Researcher: The target is a TerB family tellurite resistance protein from a Saprospiraceae bacterium: MTPYFEMLSESEYQQLKDALALITVYIAGADGSIDKEEMEWAEKVTEIRSYKMTDDLLGFYQELNADFPEKVNTFLKELPTDTNARNAAVESKLAALNPIMAQLDLPVGAHLYKSYITFAHHVAKATGGFLGFFSISPKEKALLGLTMITPIVVEETEEE

The starting design is a 63-residue minibinder: LEELLKALGGKKEFLALVIQEFYYFGDITEAQKDEYVARVKNASKKEAMEIFKEFLRRFAGLQ

The predicted pose of the binder on its target:
């Protein structure tokens, strides 16, 4: 556990790390399966973030990258096989992150939230440039929003 | 640097992914991201790696 997360229990910290695997299952499995290219792409994103990330999240991504593929496969086995039931279970687990994220220092929580949102975008339609918001169905757009997670944003407007 | 380049495996799509990450976290502007992504996409694999190394020198503080 890195210093930025020392206020958390080990279980709470693990839940924040597990979110990346849950987001992968949620977005990539939206049509009922995860293809090999989507999985490989998601793995690459976590690997890249283990080398390049904000100072407060670098160690977090290094730790979760170590077992990311195993976590995705574990969730695929443990979660319901019915797509609707699987999505509901993932949404419940992601919503449970809210009280955990609220314990973080605001800048860290904001970076973490942004990293979840951008990770979901990478997973959805990852090719050599994120395209196609015009061509993404309303259902896919709703999933990309990760609406079960409360946004954490550091805004400069309060001090202006 | 060498660990990141090794992790990318020379695929142009992964180079573009890293450029996108710089934009997401505020290290570059949208215009800079669009420029470098387009240059990488339009180049050969070898040329794309050289463009990416140029990108890192400009925006990651590498020499």
């Amino acid at each position: 556990m890195t210093p930025y997360f020392e206020m958390l229990s080990e279980s709470e910290y693990q839940q924040l790390k597990d979110a990346l695997a849950l987001i992968t299952v949620y977005i990539a499995g939206a049509d009922g399966s995860i293809d090999k290219e989507e999985m490989e792409w998601a793995e690459k994103v976590t690997e890249i973030r283990s080398y390049k990330m904000t100072d407060d999240l670098l160690g977090f991504y290094q730790e979760l990258n170590a077992d990311f593929p195993e976590k995705v496969n574990t969730f695929l086995k443990e979660l319901p096989t019915d797509t609707n039931a699987r999505n509901a279970a993932v949404e419940s687990k992601l919503a449970a992150l809210n009280p955990i994220m609220a314990q973080l220092d605001l800048p860290v929580g904001a970076h973490l939230y942004k990293s979840y949102i951008t990770f979901a975008h990478h997973v959805a339609k990852a090719t050599g440039g994120f395209l196609g918001f015009f061509s993404i169905s309303p259902k896919e757009k709703a999933l990309l929003g990760l609406t079960m997670i409360t946004p954490i944003v550091v805004e400069e407007t309060e001090e202006e | 640097l060498e660990e990141l380049l090794k992790a990318l495996g020379g695929k142009k799509e992964f180079l573009a992914l890293v450029i996108q990450e710089f934009y997401y976290f505020g290290d570059i502007t949208e215009a800079q991201k669009d420029e470098y992504v387009a240059r990488v996409k339009n180049a050969s694999k070898k040329e794309a790696m050289e463009i990416f190394k140029e990108f890192l020198r400009r925006f990651a503080g590498l020499q």

How does it sit?

Modeller: Every structure and outcome here is computed, and nothing is measured. The binder's first helix lies against target Lys44, Glu47, Ile48 and Tyr51. Its second runs from target Trp41 past Ile48 and His122 to Met53 and Lys114. Binder Lys11, Glu21 and Asp27 form salt bridges with target Glu40, Arg49 and Lys52, respectively. Each trial alters the parent, meaning the best design so far.

Researcher: Take E3V+E13R+Y24F. Binder Glu3 touches target Tyr51, Glu13 touches Trp41, and Tyr24 meets Thr118 and His122, with a backbone hydrogen bond to Lys114. Tighter or looser?

Modeller: Neither, as predicted, so the parent stays. Those contacts persist, and binder residues 12, 13, 16 and 41 pick up target Phe130. The tyrosine hydroxyl seems dispensable.

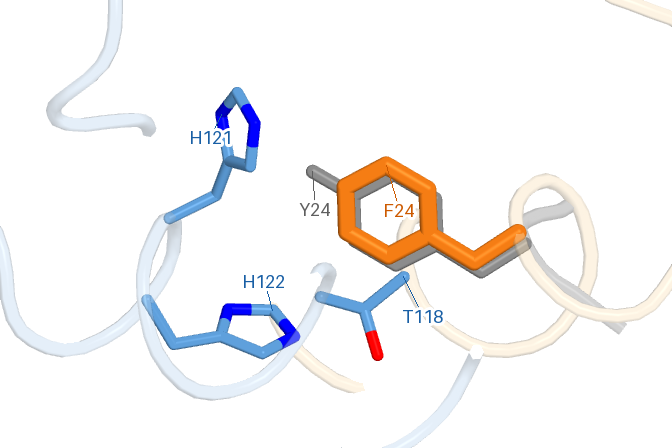
Y24F beside target Thr118, His121 and His122, with the old side chain gray, the new one orange and target residues blue. Dashes in these pictures mark polar contacts in a single prediction; some don't hold up in repeat predictions, and the text doesn't count them.

Researcher: Is E3D+E21L+V37Y a gain or a loss? Binder Glu3 touches target Tyr51, Glu21 pairs with Arg49 and hydrogen-bonds to His122, and Val37 has no steady partner.

Modeller: A large predicted loss, with no reliable placement of the binder. Leucine can make neither of Glu21's polar bonds, a plausible cause, though three residues change together.

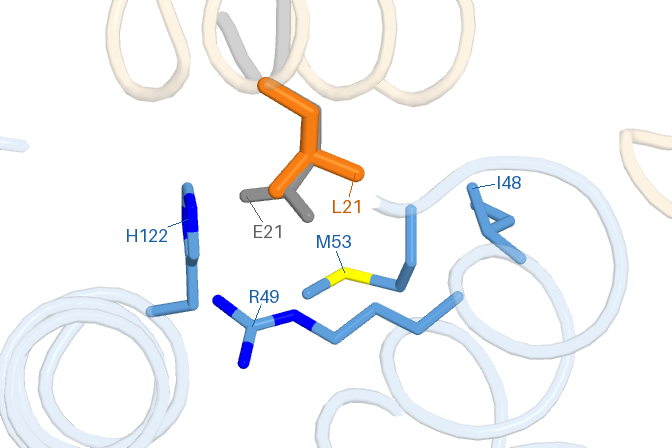
E21L with target Ile48, Arg49, Met53 and His122.

Researcher: Would E3M+E21R disrupt binding? It replaces the same binder glutamates, by target Tyr51 and Arg49.

Modeller: Yes, severely in the prediction, and the pose is again uncertain. Arginine would put a positive charge beside target Arg49, probably turning attraction into repulsion.

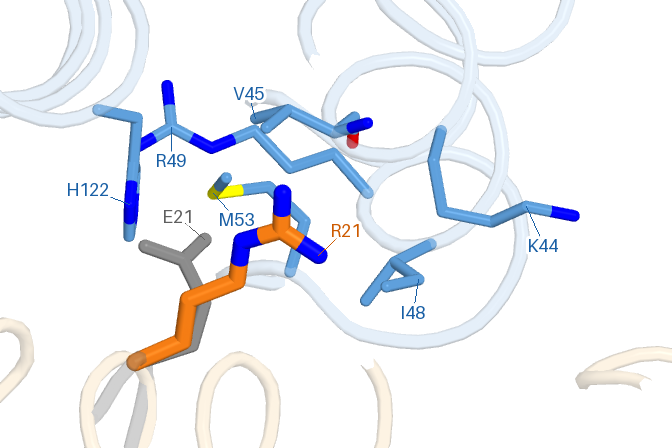
E21R laid onto the parent's pose, with target Lys44, Val45, Ile48, Arg49, Met53 and His122.

Researcher: How does A7V+F25L compare? Binder Ala7 touches target Glu47 and Tyr51, with a backbone hydrogen bond to Lys44. Phe25 meets Met53, Lys114 and Ser115.

Modeller: Its predicted affinity closely matches the parent's, and it is not kept. Val7 retains alanine's contacts. Leu25 touches target Lys52 and Met53 but leaves Lys114 and Ser115, perhaps an even trade.

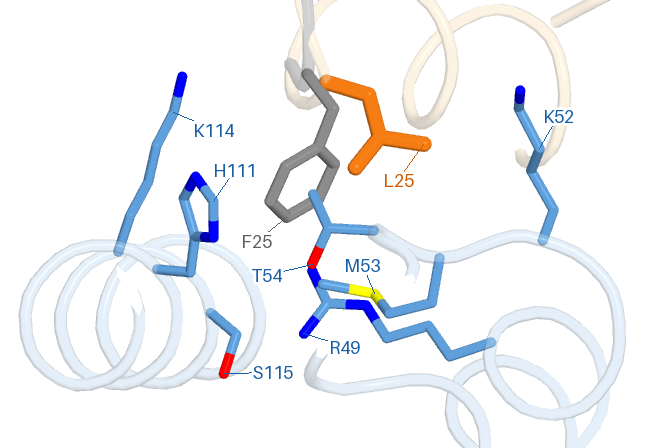
F25L with target Arg49, Lys52, Met53, Thr54, His111, Lys114 and Ser115.

Researcher: L17I+E21D+F25G replaces binder Leu17, set among target Trp41, Val45, Ile48 and His122, along with Glu21 at Arg49 and Phe25 at Met53. Tighter or looser?

Modeller: Predicted looser, without a dependable pose. Aspartate keeps the charge but has less reach, isoleucine branches closer to the backbone, and glycine removes a ring and tends to weaken helices. Any could contribute.

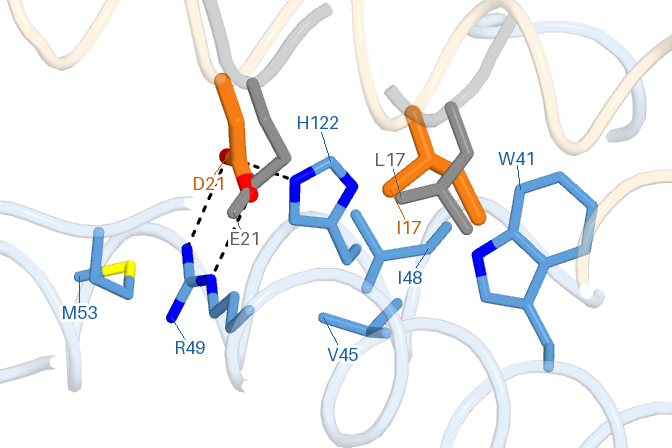
L17I and E21D with target Trp41, Val45, Ile48, Arg49, Met53 and His122.

Researcher: What about E13R alone, where binder Glu13 rests on target Trp41? Gain or loss?

Modeller: A predicted wash, so the parent stands. Arg13 still touches Trp41, suggesting that this contact uses the side chain's carbon stem more than its charge.

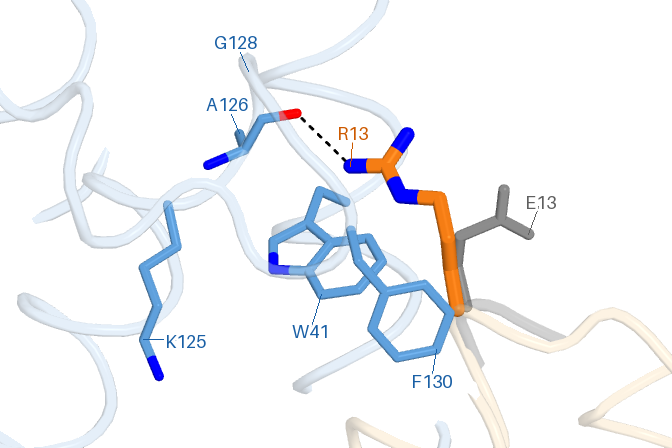
E13R with target Trp41, Lys125, Ala126, Gly128 and Phe130.

Researcher: Would A7G disrupt binding? Binder Ala7 adjoins target Lys44, Glu47 and Tyr51.

Modeller: No, predicted binding looks undisturbed, though the change is not kept. Gly7 only grazes Lys44, so alanine's contacts apparently contribute little in this parent.

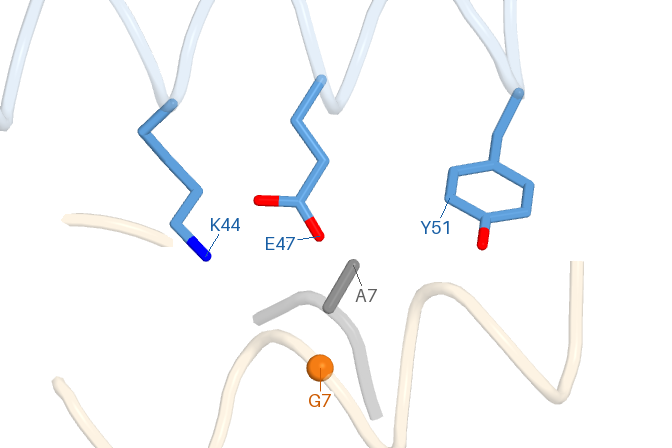
A7G with target Lys44, Glu47 and Tyr51.

Researcher: How does A7V+F25W+L62W compare? Binder Ala7 and Phe25 sit as before, by target Tyr51 and Met53, and Leu62 has no steady contact.

Modeller: It is predicted to outperform the parent and replaces it. Trp25 keeps target Met53, Lys114 and Ser115 and adds Thr54 and His111. Val7 keeps alanine's contacts, while Trp62 finds no lasting partner. The larger ring at 25 is the likeliest reason, but it is not isolated.

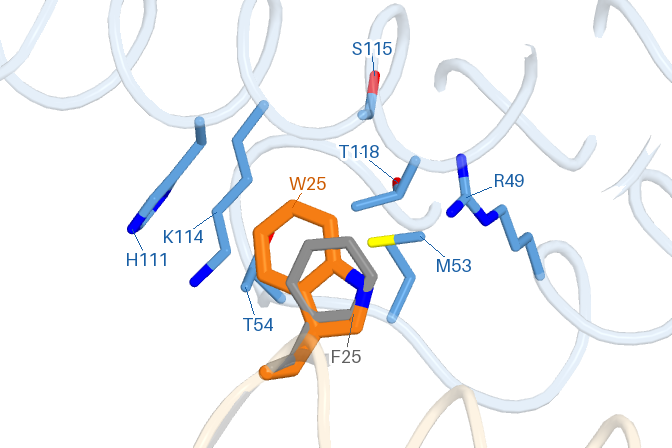
F25W with target Arg49, Met53, Thr54, His111, Lys114, Ser115 and Thr118.

Researcher: Now E13W+F14L+K41R. In this parent, binder Glu13 touches target Trp41, Phe130 and Leu131, Phe14 touches Glu40, Trp41 and Lys44, and binder Lys41 touches Phe130. Tighter or looser?

Modeller: Looser, by prediction. Leu14 retains only target Lys44, Trp13 lacks Leu131, and binder Arg41 shifts to Phe133. Binder Leu17 also loses Ile48. Removing the ring beside target Trp41 may be the main cost.

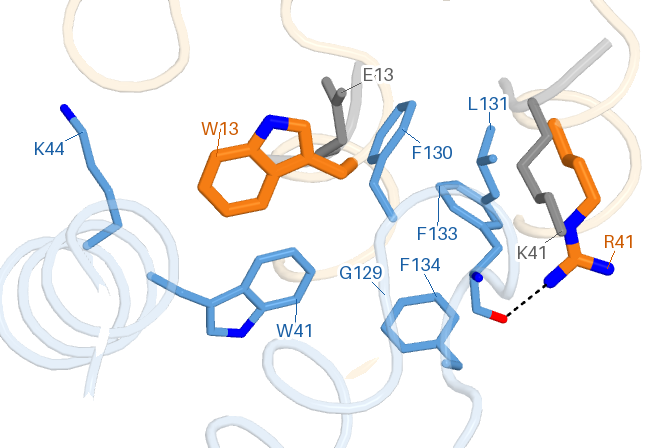
E13W and K41R with target Trp41, Lys44, Gly129, Phe130, Leu131, Phe133 and Phe134.

Researcher: Is F14Y a gain or a loss? Binder Phe14 lies against target Glu40, Trp41 and Lys44.

Modeller: A predicted gain, and the new parent. Tyr14 keeps Trp41 and Lys44 but not Glu40, and binder Val7 now nestles against Lys44. A hydroxyl may suit this partly polar edge, though no new hydrogen bond appears to explain it.

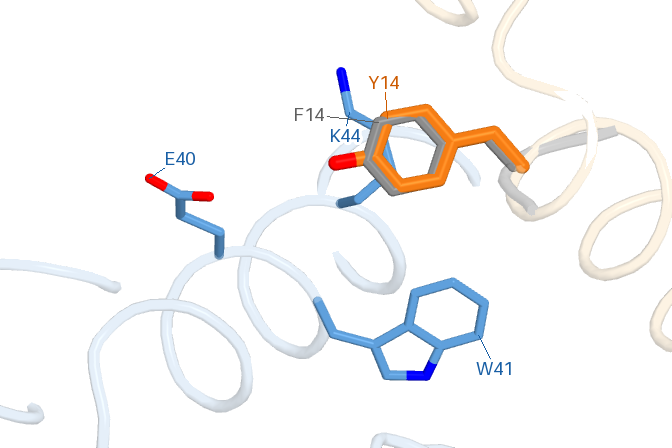
F14Y with target Glu40, Trp41 and Lys44.

Researcher: Would L4N+E13Q+V18I disrupt binding? Binder Leu4 touches target Ile48 and Tyr51, Glu13 touches Trp41 and Phe130, and Val18 touches Ile48.

Modeller: Yes, the predicted damage is large. Gln13 and Ile18 keep their partners, but Asn4 loses Ile48. Binder Glu3 leaves Tyr51, and Val7 loses Glu47 and its bond to Lys44. Polar asparagine on a hydrophobic patch may unseat the first helix.

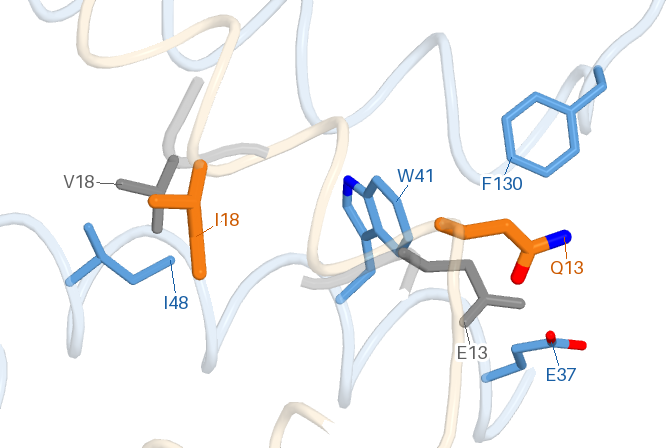
E13Q and V18I with target Glu37, Trp41, Ile48 and Phe130.

Researcher: How does Q20E+Y24L compare? Binder Gln20 and Tyr24 both touch target His122, and Tyr24 also meets Thr118 and Lys114.

Modeller: It is predicted to match the parent, which stays. Glu20 only brushes His122 and Lys125. Leu24 loses His122 but keeps Thr118 and the backbone bond to Lys114, so the ring seems optional.

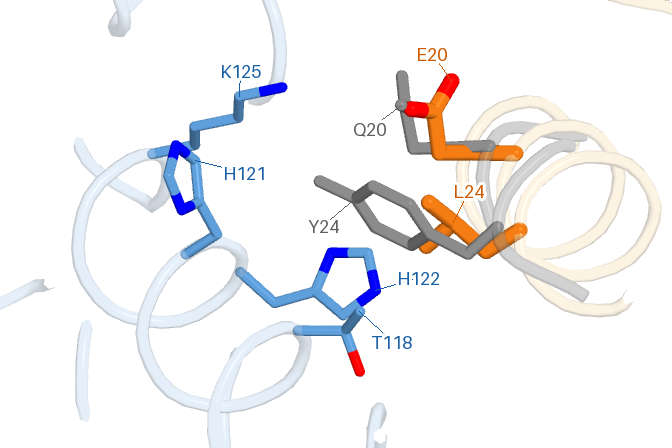
Y24L and Q20E with target Thr118, His121, His122 and Lys125.

Researcher: Consider E13Y+L17W+Q20E. Binder Glu13 touches target Trp41 and Phe130, Leu17 sits among Trp41, Val45, Ile48 and His122, and Gln20 touches His122. Tighter or looser?

Modeller: Much looser in the prediction. Trp17 keeps leucine's neighbors and hydrogen-bonds to His122, and Glu20 pairs with Lys125. However, Tyr13 only skims Phe130, and binder Glu21 no longer lies snugly against Arg49. Tryptophan may be too bulky here, despite its added bond.

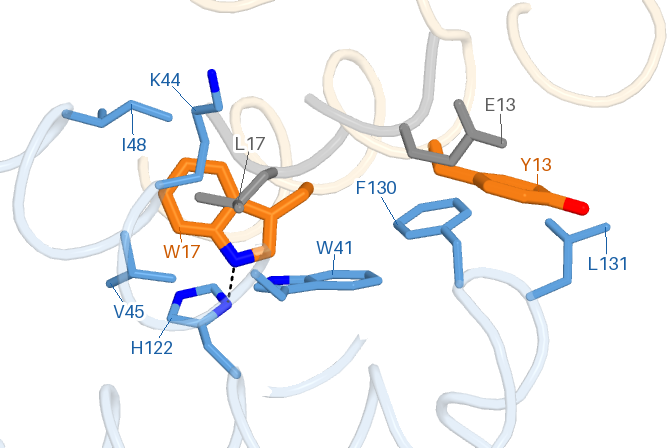
L17W and E13Y with target Trp41, Lys44, Val45, Ile48, His122, Phe130 and Leu131.

Researcher: Is L1M+Q20E+V37I a gain or a loss? Binder Gln20 touches target His122, while Leu1 and Val37 have no steady contacts.

Modeller: A predicted gain, and all three carry forward. Glu20 touches His122 and forms a salt bridge with Lys125, while Met1 and Ile37 lack steady partners. Binder Ala16 and Lys41 lose Phe130 and Leu131, respectively. The charge pair plausibly helps, but Q20E brought no gain in its earlier combinations, so the credit is uncertain.

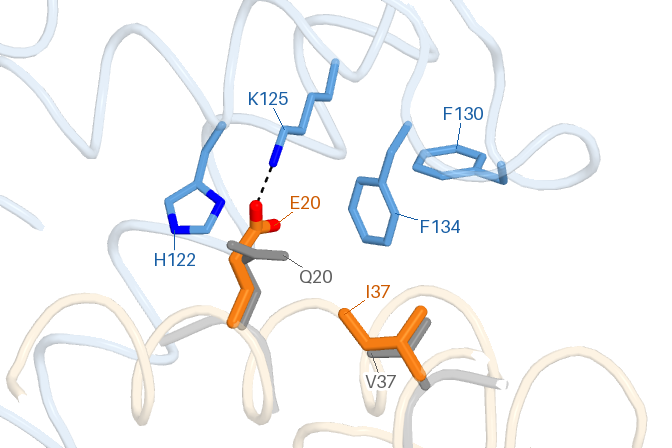
Q20E and V37I with target His122, Lys125, Phe130 and Phe134.

Researcher: Would V7H+E13M+E21W disrupt binding? Binder Val7 adjoins target Lys44, Glu47 and Tyr51, Glu13 touches Trp41 and Phe130, and Glu21 bonds to Arg49 and His122.

Modeller: Yes, badly by prediction, leaving no trustworthy pose. Tryptophan adds bulk and cannot form the salt bridge, although the other changes may share the blame.

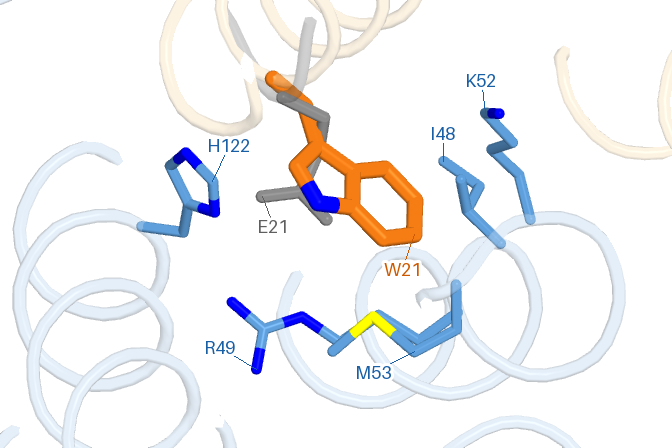
E21W with target Ile48, Arg49, Lys52, Met53 and His122.

Researcher: How does L8F+Y24L compare? Binder Leu8 touches target Ile48, and Tyr24 meets Lys114, Thr118 and His122.

Modeller: It is predicted to outperform the parent and takes its place. Phe8 has no steady target contact, and Leu24 again gives up His122. Binder Leu4 gains Lys52, Val7 trades Glu47 for Ile48, and Ala16 regains Phe130, while Glu20 and Glu21 lose some close contact but keep their salt bridges. Phe8 may reseat the first helix, though neither change is isolated.

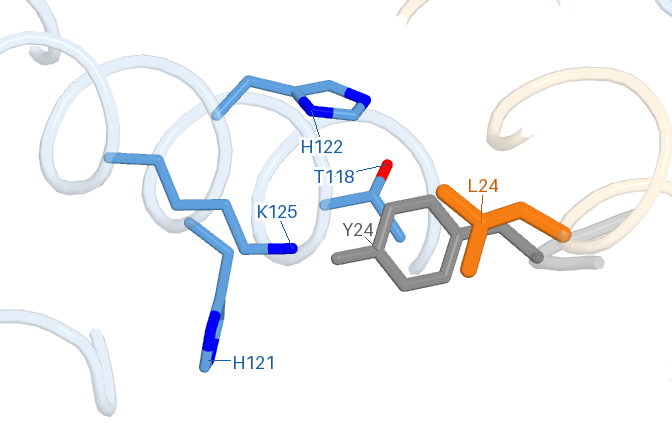
Y24L with target Thr118, His121, His122 and Lys125.

Researcher: Take K6E+K11M+E21D. Binder Lys6 grazes target Lys44, Glu47 and Tyr51, Lys11 grazes Glu40, and Glu21 bonds to Arg49 and His122. Tighter or looser?

Modeller: Predicted far looser, with no settled pose. The lysines make only marginal contact, so suspicion falls on aspartate, which may be too short to reach both partners.

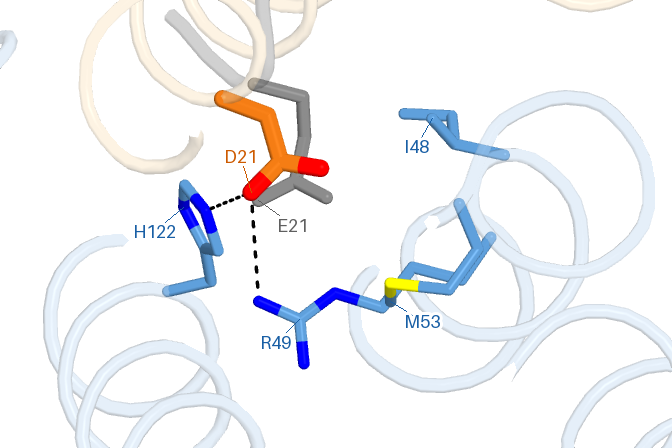
E21D with target Ile48, Arg49, Met53 and His122.

Researcher: Is E3I+V7A+E20K a gain or a loss? Binder Glu3 touches target Tyr51, Val7 meets Lys44, Ile48 and Tyr51, and Glu20 touches His122 and pairs with Lys125.

Modeller: A large predicted loss. Ile3 keeps Tyr51, but Ala7 retains only its backbone bond to Lys44, and binder Leu4 loses Lys52. Lys20 still touches His122 but puts like charge near Lys125. Repulsion and a looser first helix could both matter.

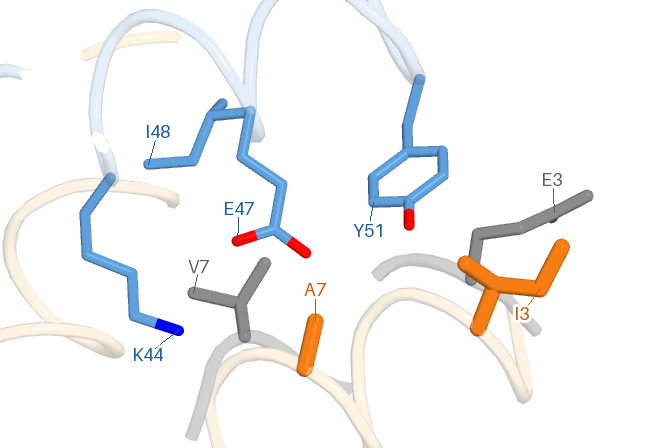
V7A and E3I with target Lys44, Glu47, Ile48 and Tyr51.

Researcher: Which design is best overall?

Modeller: The one carrying L1M+A7V+L8F+F14Y+Q20E+Y24L+F25W+V37I+L62W, predicted to bind far better than the start, with a confidently modelled interface: MEELLKVFGGKKEYLALVIEEFYLWGDITEAQKDEYIARVKNASKKEAMEIFKEFLRRFAGWQ

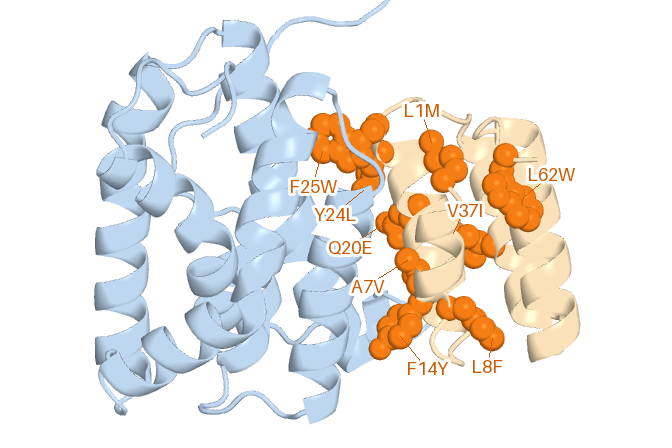
The final complex, target pale blue and binder pale orange, with side chains that differ from the start as orange spheres.

Researcher: What does this target want from a binder?

Modeller: The predictions favor a second helix with glutamate at binder position 21, reaching target Arg49 and His122. Every variant replacing it fares worse, though always with other changes. They also favor leucine at 17 by target Val45 and Ile48, tyrosine at 14 against Trp41 and Lys44, glutamate at 20 facing Lys125, and tryptophan at 25 spanning Met53 to Ser115. Only the tyrosine's benefit is isolated. On the first helix, they favor hydrophobic residues at 4 and 7 against the target's Ile48 and Tyr51 patch. Binder position 13 tolerates either charge, and 24 needs no ring.

The predictions suggest avoiding positive charge at 20 or 21, a shorter or uncharged side chain at 21, extra bulk at 17, loss of the ring at 14, and a polar residue at 4.